Scientist: The target is an LppA-like lipoprotein from Streptomycetaceae: MTATPTRLSRRLACTALLVAMLGACSSTPTDRNDTPPVKSKADAQTWAQQITEHMARTAGIEIDPTTVDALFTPCTGRNGETATDDRYILMYSVKSSVPRAQHPEAVRKVRDMLVGEGLTVEGYREFVDGKPDALVDAVHPNSRYTATAETSGSGDRMYLGIITPCLLPPPASVSPTSTS

The starting design is a 64-residue minibinder: MKERKFFRSKSGKFSLVVIDIEGDRPTAYVFYPDGTLVKIYSDNYDKILEELKKEDPDLEEIEQ

A model of the two together, with the target as the first chain:
């Protein structure tokens, strides 16, 4: 019997086996998301870069490499507690010069690519008040990363972004073995 | 120039909130404890923050 570290009442506390089995059976998957997936910050950034490059190729647009923005931010626990490890979320983005009239078609192509790769679209538009103002937001059901393509600002710019779930960098002694 | 603000939920309603206020369309990235991410777009940062605080009055800004 594995005591699920439920922060709640998973503990067995009585002589009645049915009650004890509730605790043990409700041992809710003991390992579900207790520890974030392991990925180094460098690997996460390379992975995000590759996905945004794929999105850009699909849409027929070119990334402006001077616009790369990578933000690593800590993840907190369910009750707002600070984690005791170096877990992080990467928010990665790039921009592209794209004539505004082309934004709806570019986002449509990215949407179709993301859906074809198994992501679920959670936000989509092509126009706001009759003007091109495009957006696709999608989430990968297994990896739980978010991919976005959208109109950026009032001009001829598009934004391509990747947001990771909470990830854990490998310990220094294990770093080389966790590559790829 | 990027300008971002970070918030935590003392009640545990959210795991992390990041609000990107650069440009003319502020965006909130609301991370939930189950790993779900919800994005909120608004015309204005104060409106985003007002809506989030309605959902979680214990929301507080933290260091970047």
């Amino acid at each position: 019997m594995t005591a699920t570290p439920t922060r709640l009442s998973r503990r067995l506390a009585c002589t009645a086996l049915l009650v004890a089995m509730l605790g043990a059976c409700s041992s809710t998957p003991t390992d579900r998301n207790d520890t974030p997936p392991v990925k180094s910050k460098a690997d996460a950034q390379t992975w995000a870069q590759q996905i945004t490059e794929h999105m850009a190729r699909t849409a027929g647009i070119e990334i402006d490499p001077t616009t790369v923005d990578a933000l690593f931010t800590p993840c907190t626990g369910r009750n707002g507690e600070t984690a005791t490890d170096d877990r992080y979320i990467l928010m990665y983005s790039v921009k592209s010069s794209v004539p505004r009239a082309q934004h709806p078609e570019a986002v449509r192509k990215v949407r179709d690519m993301l859906v074809g790769e198994g992501l679920t679209v959670e936000g989509y538009r092509e126009f706001v008040d009759g003007k091109p103002d495009a957006l696709v937001d999608a989430v990968h059901p297994n990896s739980r990363y978010t991919a976005t393509a959208e109109t950026s600002g009032s001009g001829d710019r598009m934004y391509l972004g990747i947001i990771t779930p909470c990830l854990l960098p490998p310990p220094a002694s294990v770093s080389p073995t966790s590559t790829s | 120039m990027k300008e971002r603000k970070f918030f935590r939920s003392k009640s545990g309603k959210f795991s992390l909130v990041v609000i990107d206020i650069e440009g003319d369309r502020p965006t909130a990235y609301v991370f939930y404890p189950d790993g779900t991410l919800v994005k909120i777009y608004s015309d204005n940062y104060d409106k985003i923050l007002e809506e989030l605080k309605k959902e979680d009055p214990d929301l507080e800004e933290i260091e970047q």

Where do they meet?

Colleague: Mostly on the target's strands, where L71, I89, M91 and I163 offer a nonpolar surface and D69, K95 and D137 offer charges. A target loop carrying T76 and R78 also takes part. None of these binders has been made or tested, so every structure and binding effect is a prediction.

Scientist: Take S15D, Y29R and K39T. Binder S15 hydrogen-bonds to target T76, Y29 lies against target M91 and I163, and K39 bonds to target D137 and T148.

Colleague: The set is computed to be unfavorable, with no reliable pose. Putting charge against nonpolar residues while removing the D137 salt bridge may be responsible. We keep the start.

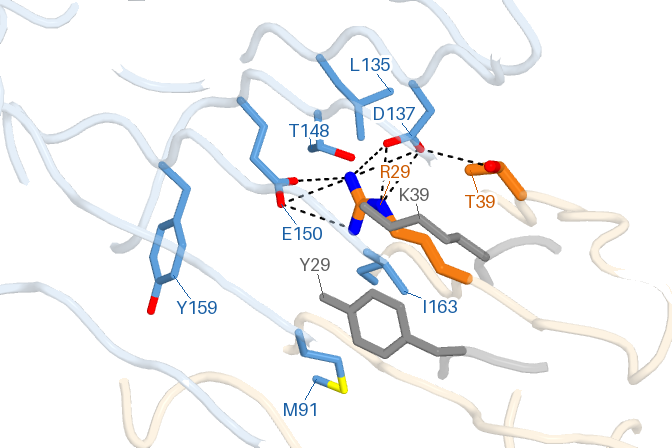
Y29R and K39T near target M91, I163 and D137, with old side chains gray, new ones orange and target residues blue. Each close-up shows one of several predicted models, with close polar atoms joined by dashes; the description keeps to bonds found in a majority of the models.

Scientist: What about K10P, S15A and D58E? Only S15 has a steady partner, target T76.

Colleague: Little change is expected, so the start stays. A15 retains the backbone hydrogen bond to T76, suggesting that serine's hydroxyl is dispensable.

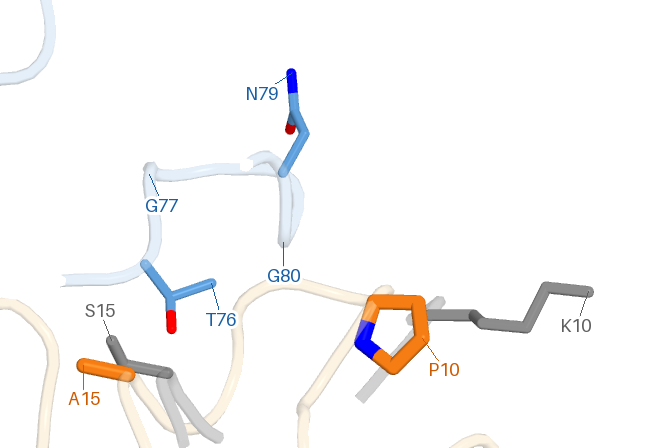
S15A and K10P beside target T76, G77, N79 and G80.

Scientist: And R4L, P33E and Y41M? R4 pairs with target D69 and touches L71, P33 rests on target R78, and Y41 meets target L135 and D137.

Colleague: They are expected to hurt and are dropped. The binder's placement becomes uncertain, perhaps because leucine and methionine cannot replace the polar bonds to the two aspartates.

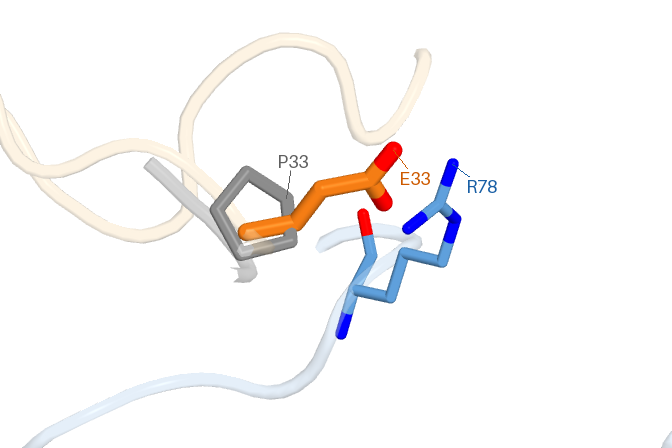
P33E, overlaid on the earlier pose, beside target R78.

Scientist: Suppose P33D comes with F31L, whose original ring covers target I89 and I163?

Colleague: That pair is computed to be unfavorable too, and is set aside. No dependable pose emerges; losing aromatic surface or proline's rigidity could be the cause.

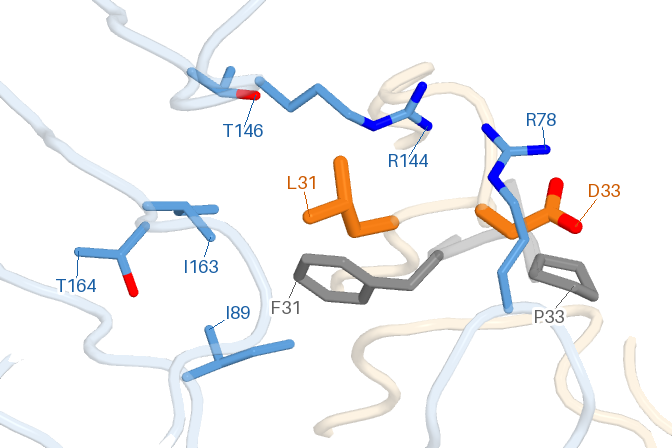
P33D and F31L with target R78, I89 and I163.

Scientist: Consider R4Y and L16Q. R4 has its salt bridge to target D69, and L16 leans on target T73.

Colleague: These are expected to help greatly, giving a new working design. Y4 hydrogen-bonds to D69 and still contacts target L71. Q16 adds hydrogen bonds to target T73 and the P74 backbone. Both seem suited to partly polar surroundings, though their contributions can't be separated.

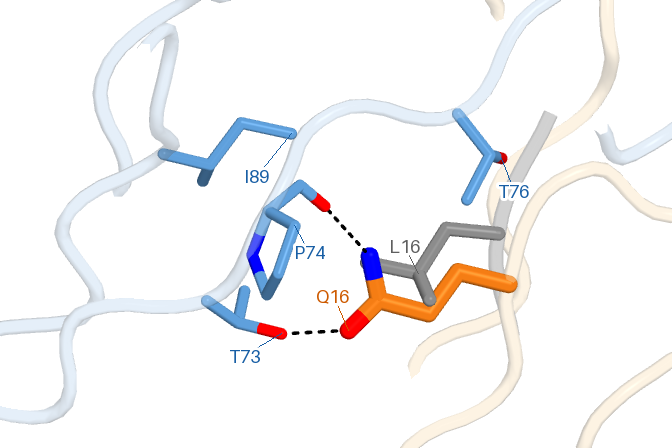
L16Q among target T73, P74, T76 and I89.

Scientist: How about S15T, D24S and Y41K? S15 bonds to target T76, D24 grazes target G153 and S154, and Y41 contacts target L135 and D137.

Colleague: The computed effect is unfavorable, so the working design stands. K41 gains a salt bridge to target E150, but tyrosine's contacts vanish, T15 loses the backbone bond and S24 has no steady partner. One new ion pair apparently can't repay that.

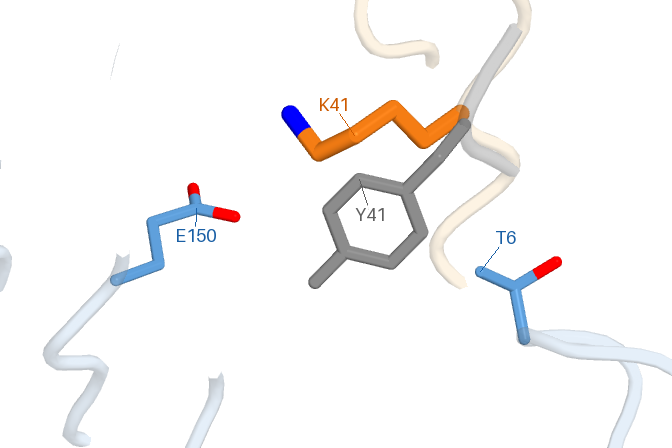
Y41K with target T6 and E150, the old binder overlaid on the new pose.

Scientist: Then K2T, D34L and K39H? K2 touches target D69, D34 skims target P29, T30 and R32, and K39 bonds to target D137 and T148.

Colleague: Expected to hurt, and not kept. T2 still meets D69, but L34 and H39 lack steady contacts, and the pose shifts. Mostly neutral histidine probably substitutes poorly for lysine beside an aspartate.

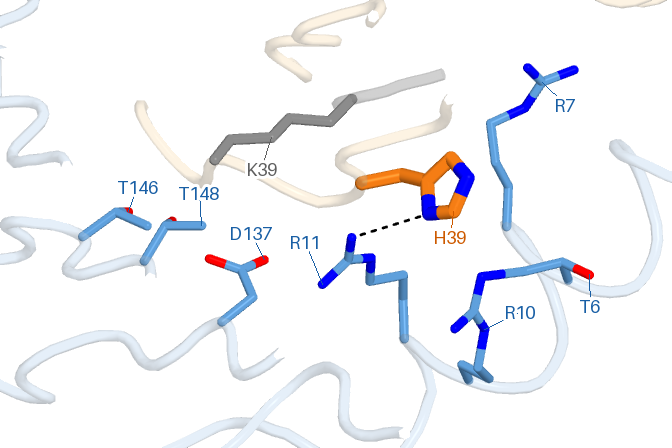
K39H with target D137, T146 and T148.

Scientist: What of F6H, S15A and Y29N? F6 sits on target L71, S15 bonds to target T76, and Y29 spans target M91 and I163.

Colleague: This design is computed to be favorable and becomes the working design. H6 and N29 make less contact, but A15 nestles against target R32 and R78. Q16 trades target T73 for bonds to R32 and T76, and P33 forms a backbone bond with R32. Closer engagement of these loops may outweigh the losses, which include K39's salt bridge.

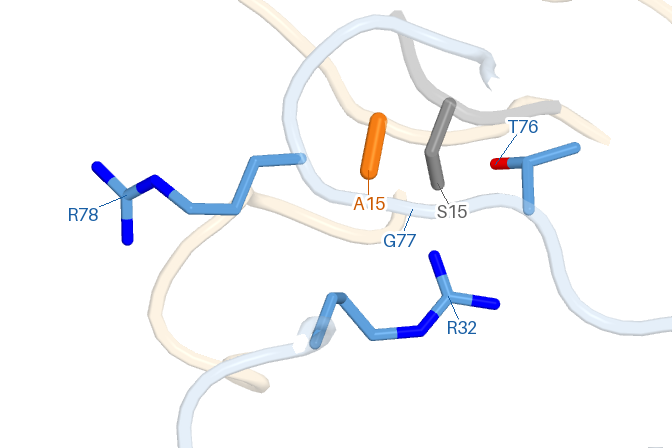
S15A amid target R32, T76, G77 and R78.

Scientist: Now D24E and Q64N. D24 lies against target G153, and Q64 against target P74.

Colleague: They are expected to hurt badly, so neither stays. E24 still meets G153, N64 hydrogen-bonds to target T73, and Q16 loses its bond to target T76. Those small differences don't explain so large a drop.

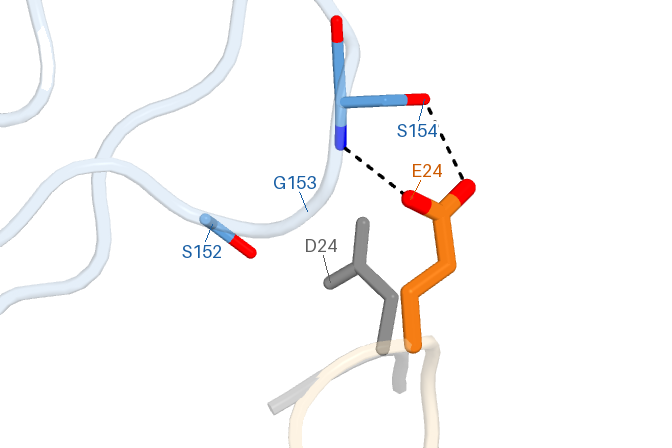
D24E beside target S152, G153 and S154.

Scientist: And H6L, A15H and P33W? H6 brushes target L71 and T73, while A15 and P33 both contact target R32 and R78.

Colleague: They are computed to be strongly unfavorable and are discarded. There is no trustworthy pose, though bulky rings at 15 and 33 could plausibly crowd the target's loops.

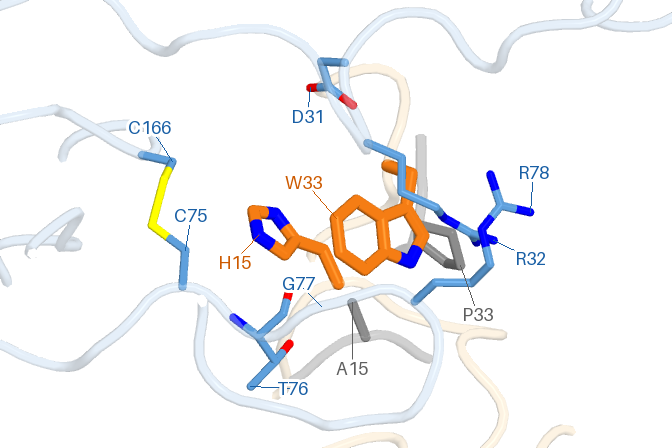
A15H and P33W with target R32, T76 and R78.

Scientist: Take K2I, D20E and E22D. K2 touches target D69, D20 has no steady partner, and E22 pairs with target K95.

Colleague: Together they are expected to help, and all carry forward. I2 keeps the D69 contact, E20 hydrogen-bonds to target Y159, and D22 holds the salt bridge while adding a bond to target S152. Adjusting each acid's reach may be what pays.

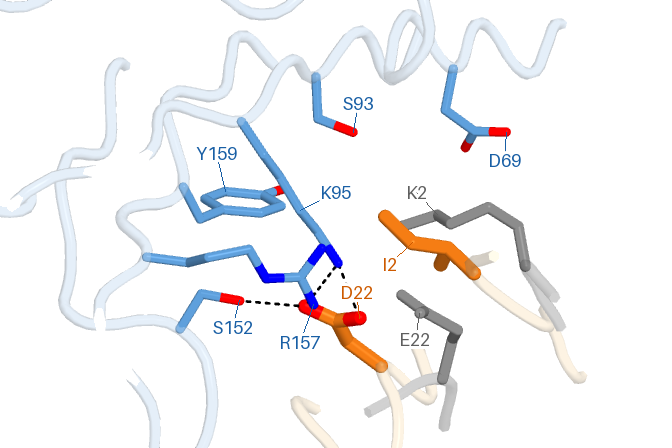
K2I and E22D near target D69, K95, S152 and Y159.

Scientist: What follows from I2V, D22L and L37G? I2 and D22 have those contacts, and L37 rests on target T146 and I163.

Colleague: A very unfavorable computed result, leaving the working design unchanged. The binder can't be placed with confidence. Leucine cannot pair with K95, and glycine removes nonpolar bulk and may loosen its strand.

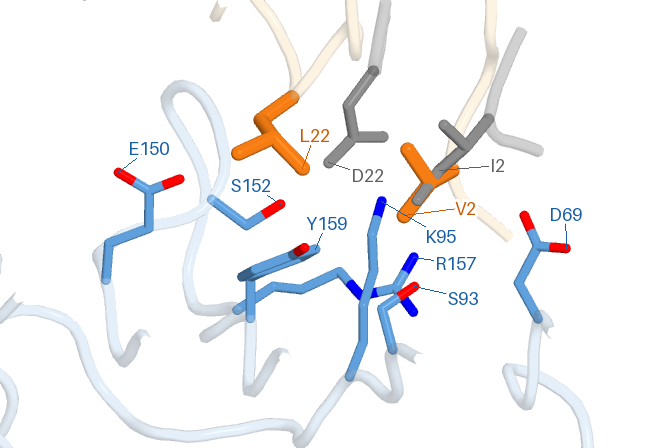
D22L and I2V near target D69, K95 and S152.

Scientist: How do Y4H, R8K and N29F fare? Y4 contacts target D69, L71 and M91, R8 meets target G80, and N29 touches M91.

Colleague: They are expected to hurt considerably and are left behind. H4 keeps the D69 hydrogen bond but covers less surface, K8 only grazes G80, and A15 loses target R78. F29 gains target I163 and K39 regains its salt bridge, so the contacts are mixed; reduced packing at position 4 is one possible cause.

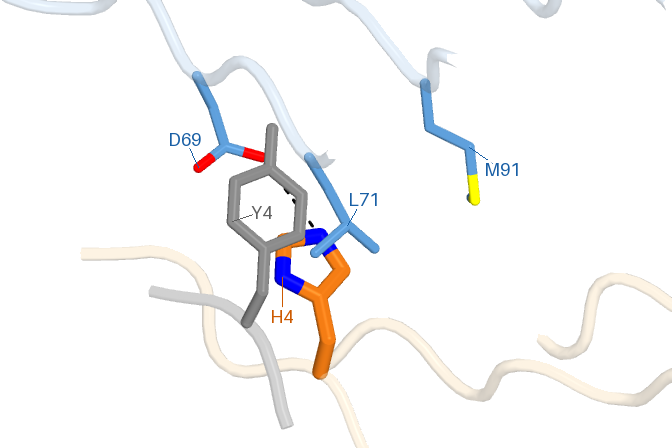
Y4H with target D69, L71 and M91.

Scientist: Consider M1E, K10T and G35Q. M1 has no steady contact, K10 skims target N79, and G35 shares a backbone bond with target T30.

Colleague: The combination is computed to be favorable and joins the working design. Q35 lies against target D31 and R32 and bonds to the D31 backbone. E1 just reaches target K95, T10 still skims N79, and I2 leaves target D69. Glutamine's added loop contact is the likeliest contributor, though it isn't isolated.

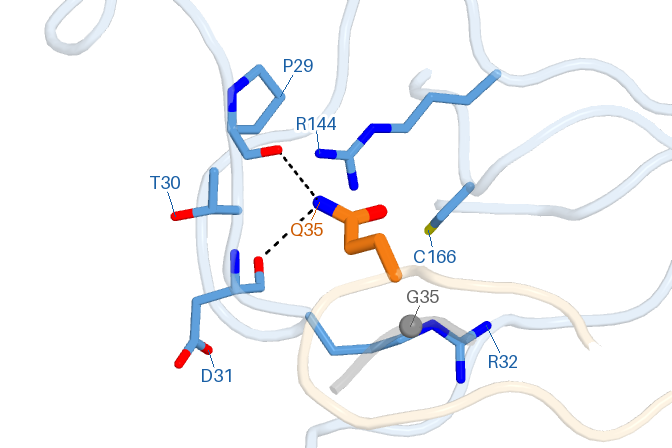
G35Q beside target T30, D31 and R32.

Scientist: And R8E, S11E and K13E? R8 lightly touches target T76 and G80; the others have no steady partner.

Colleague: These are expected to hurt and aren't adopted. The glutamates make glancing contacts at most, and Q16 stops packing against target R32. Added negative charge might be at fault, but the contacts say little.

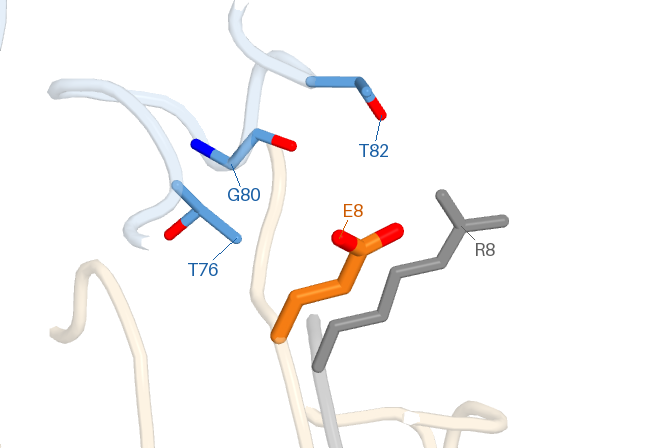
R8E near target T76, G80 and T82.

Scientist: Which design comes out best overall?

Colleague: The working design that gains M1E, K10T and G35Q. It is predicted to be far better than the start, with a confidently modelled interface: EIEYKHFRSTSGKFAQVVIEIDGDRPTANVFYPDQTLVKIYSDNYDKILEELKKEDPDLEEIEQ

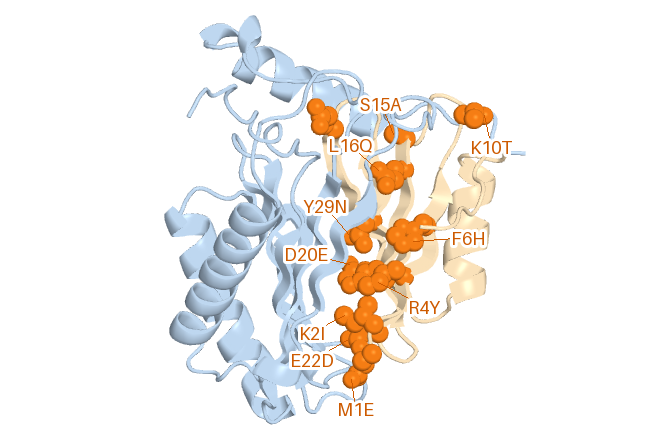
The final complex, target pale blue and binder pale orange, with side chains that differ from the start as orange spheres.

Scientist: So what does this target want from a binder?

Colleague: The predictions favor nonpolar contact surrounded by well-placed polar groups. Binder V18, F31 and L37 cover target M91, I89 and I163, while tyrosine at 4 serves both target D69 and L71. Against the target's loops, they favor small alanine at 15, proline at 33 and hydrogen-bonding glutamines at 16 and 35. Acids at 20 and 22 reach target Y159 and K95, and K39 and Y41 sit on target D137 and L135.

They disfavor designs that enlarge 15, replace P33, shrink 4, 31 or 37, put arginine at 29 or remove the acid at 22. Since the mutations come in groups, each single-position preference remains an inference.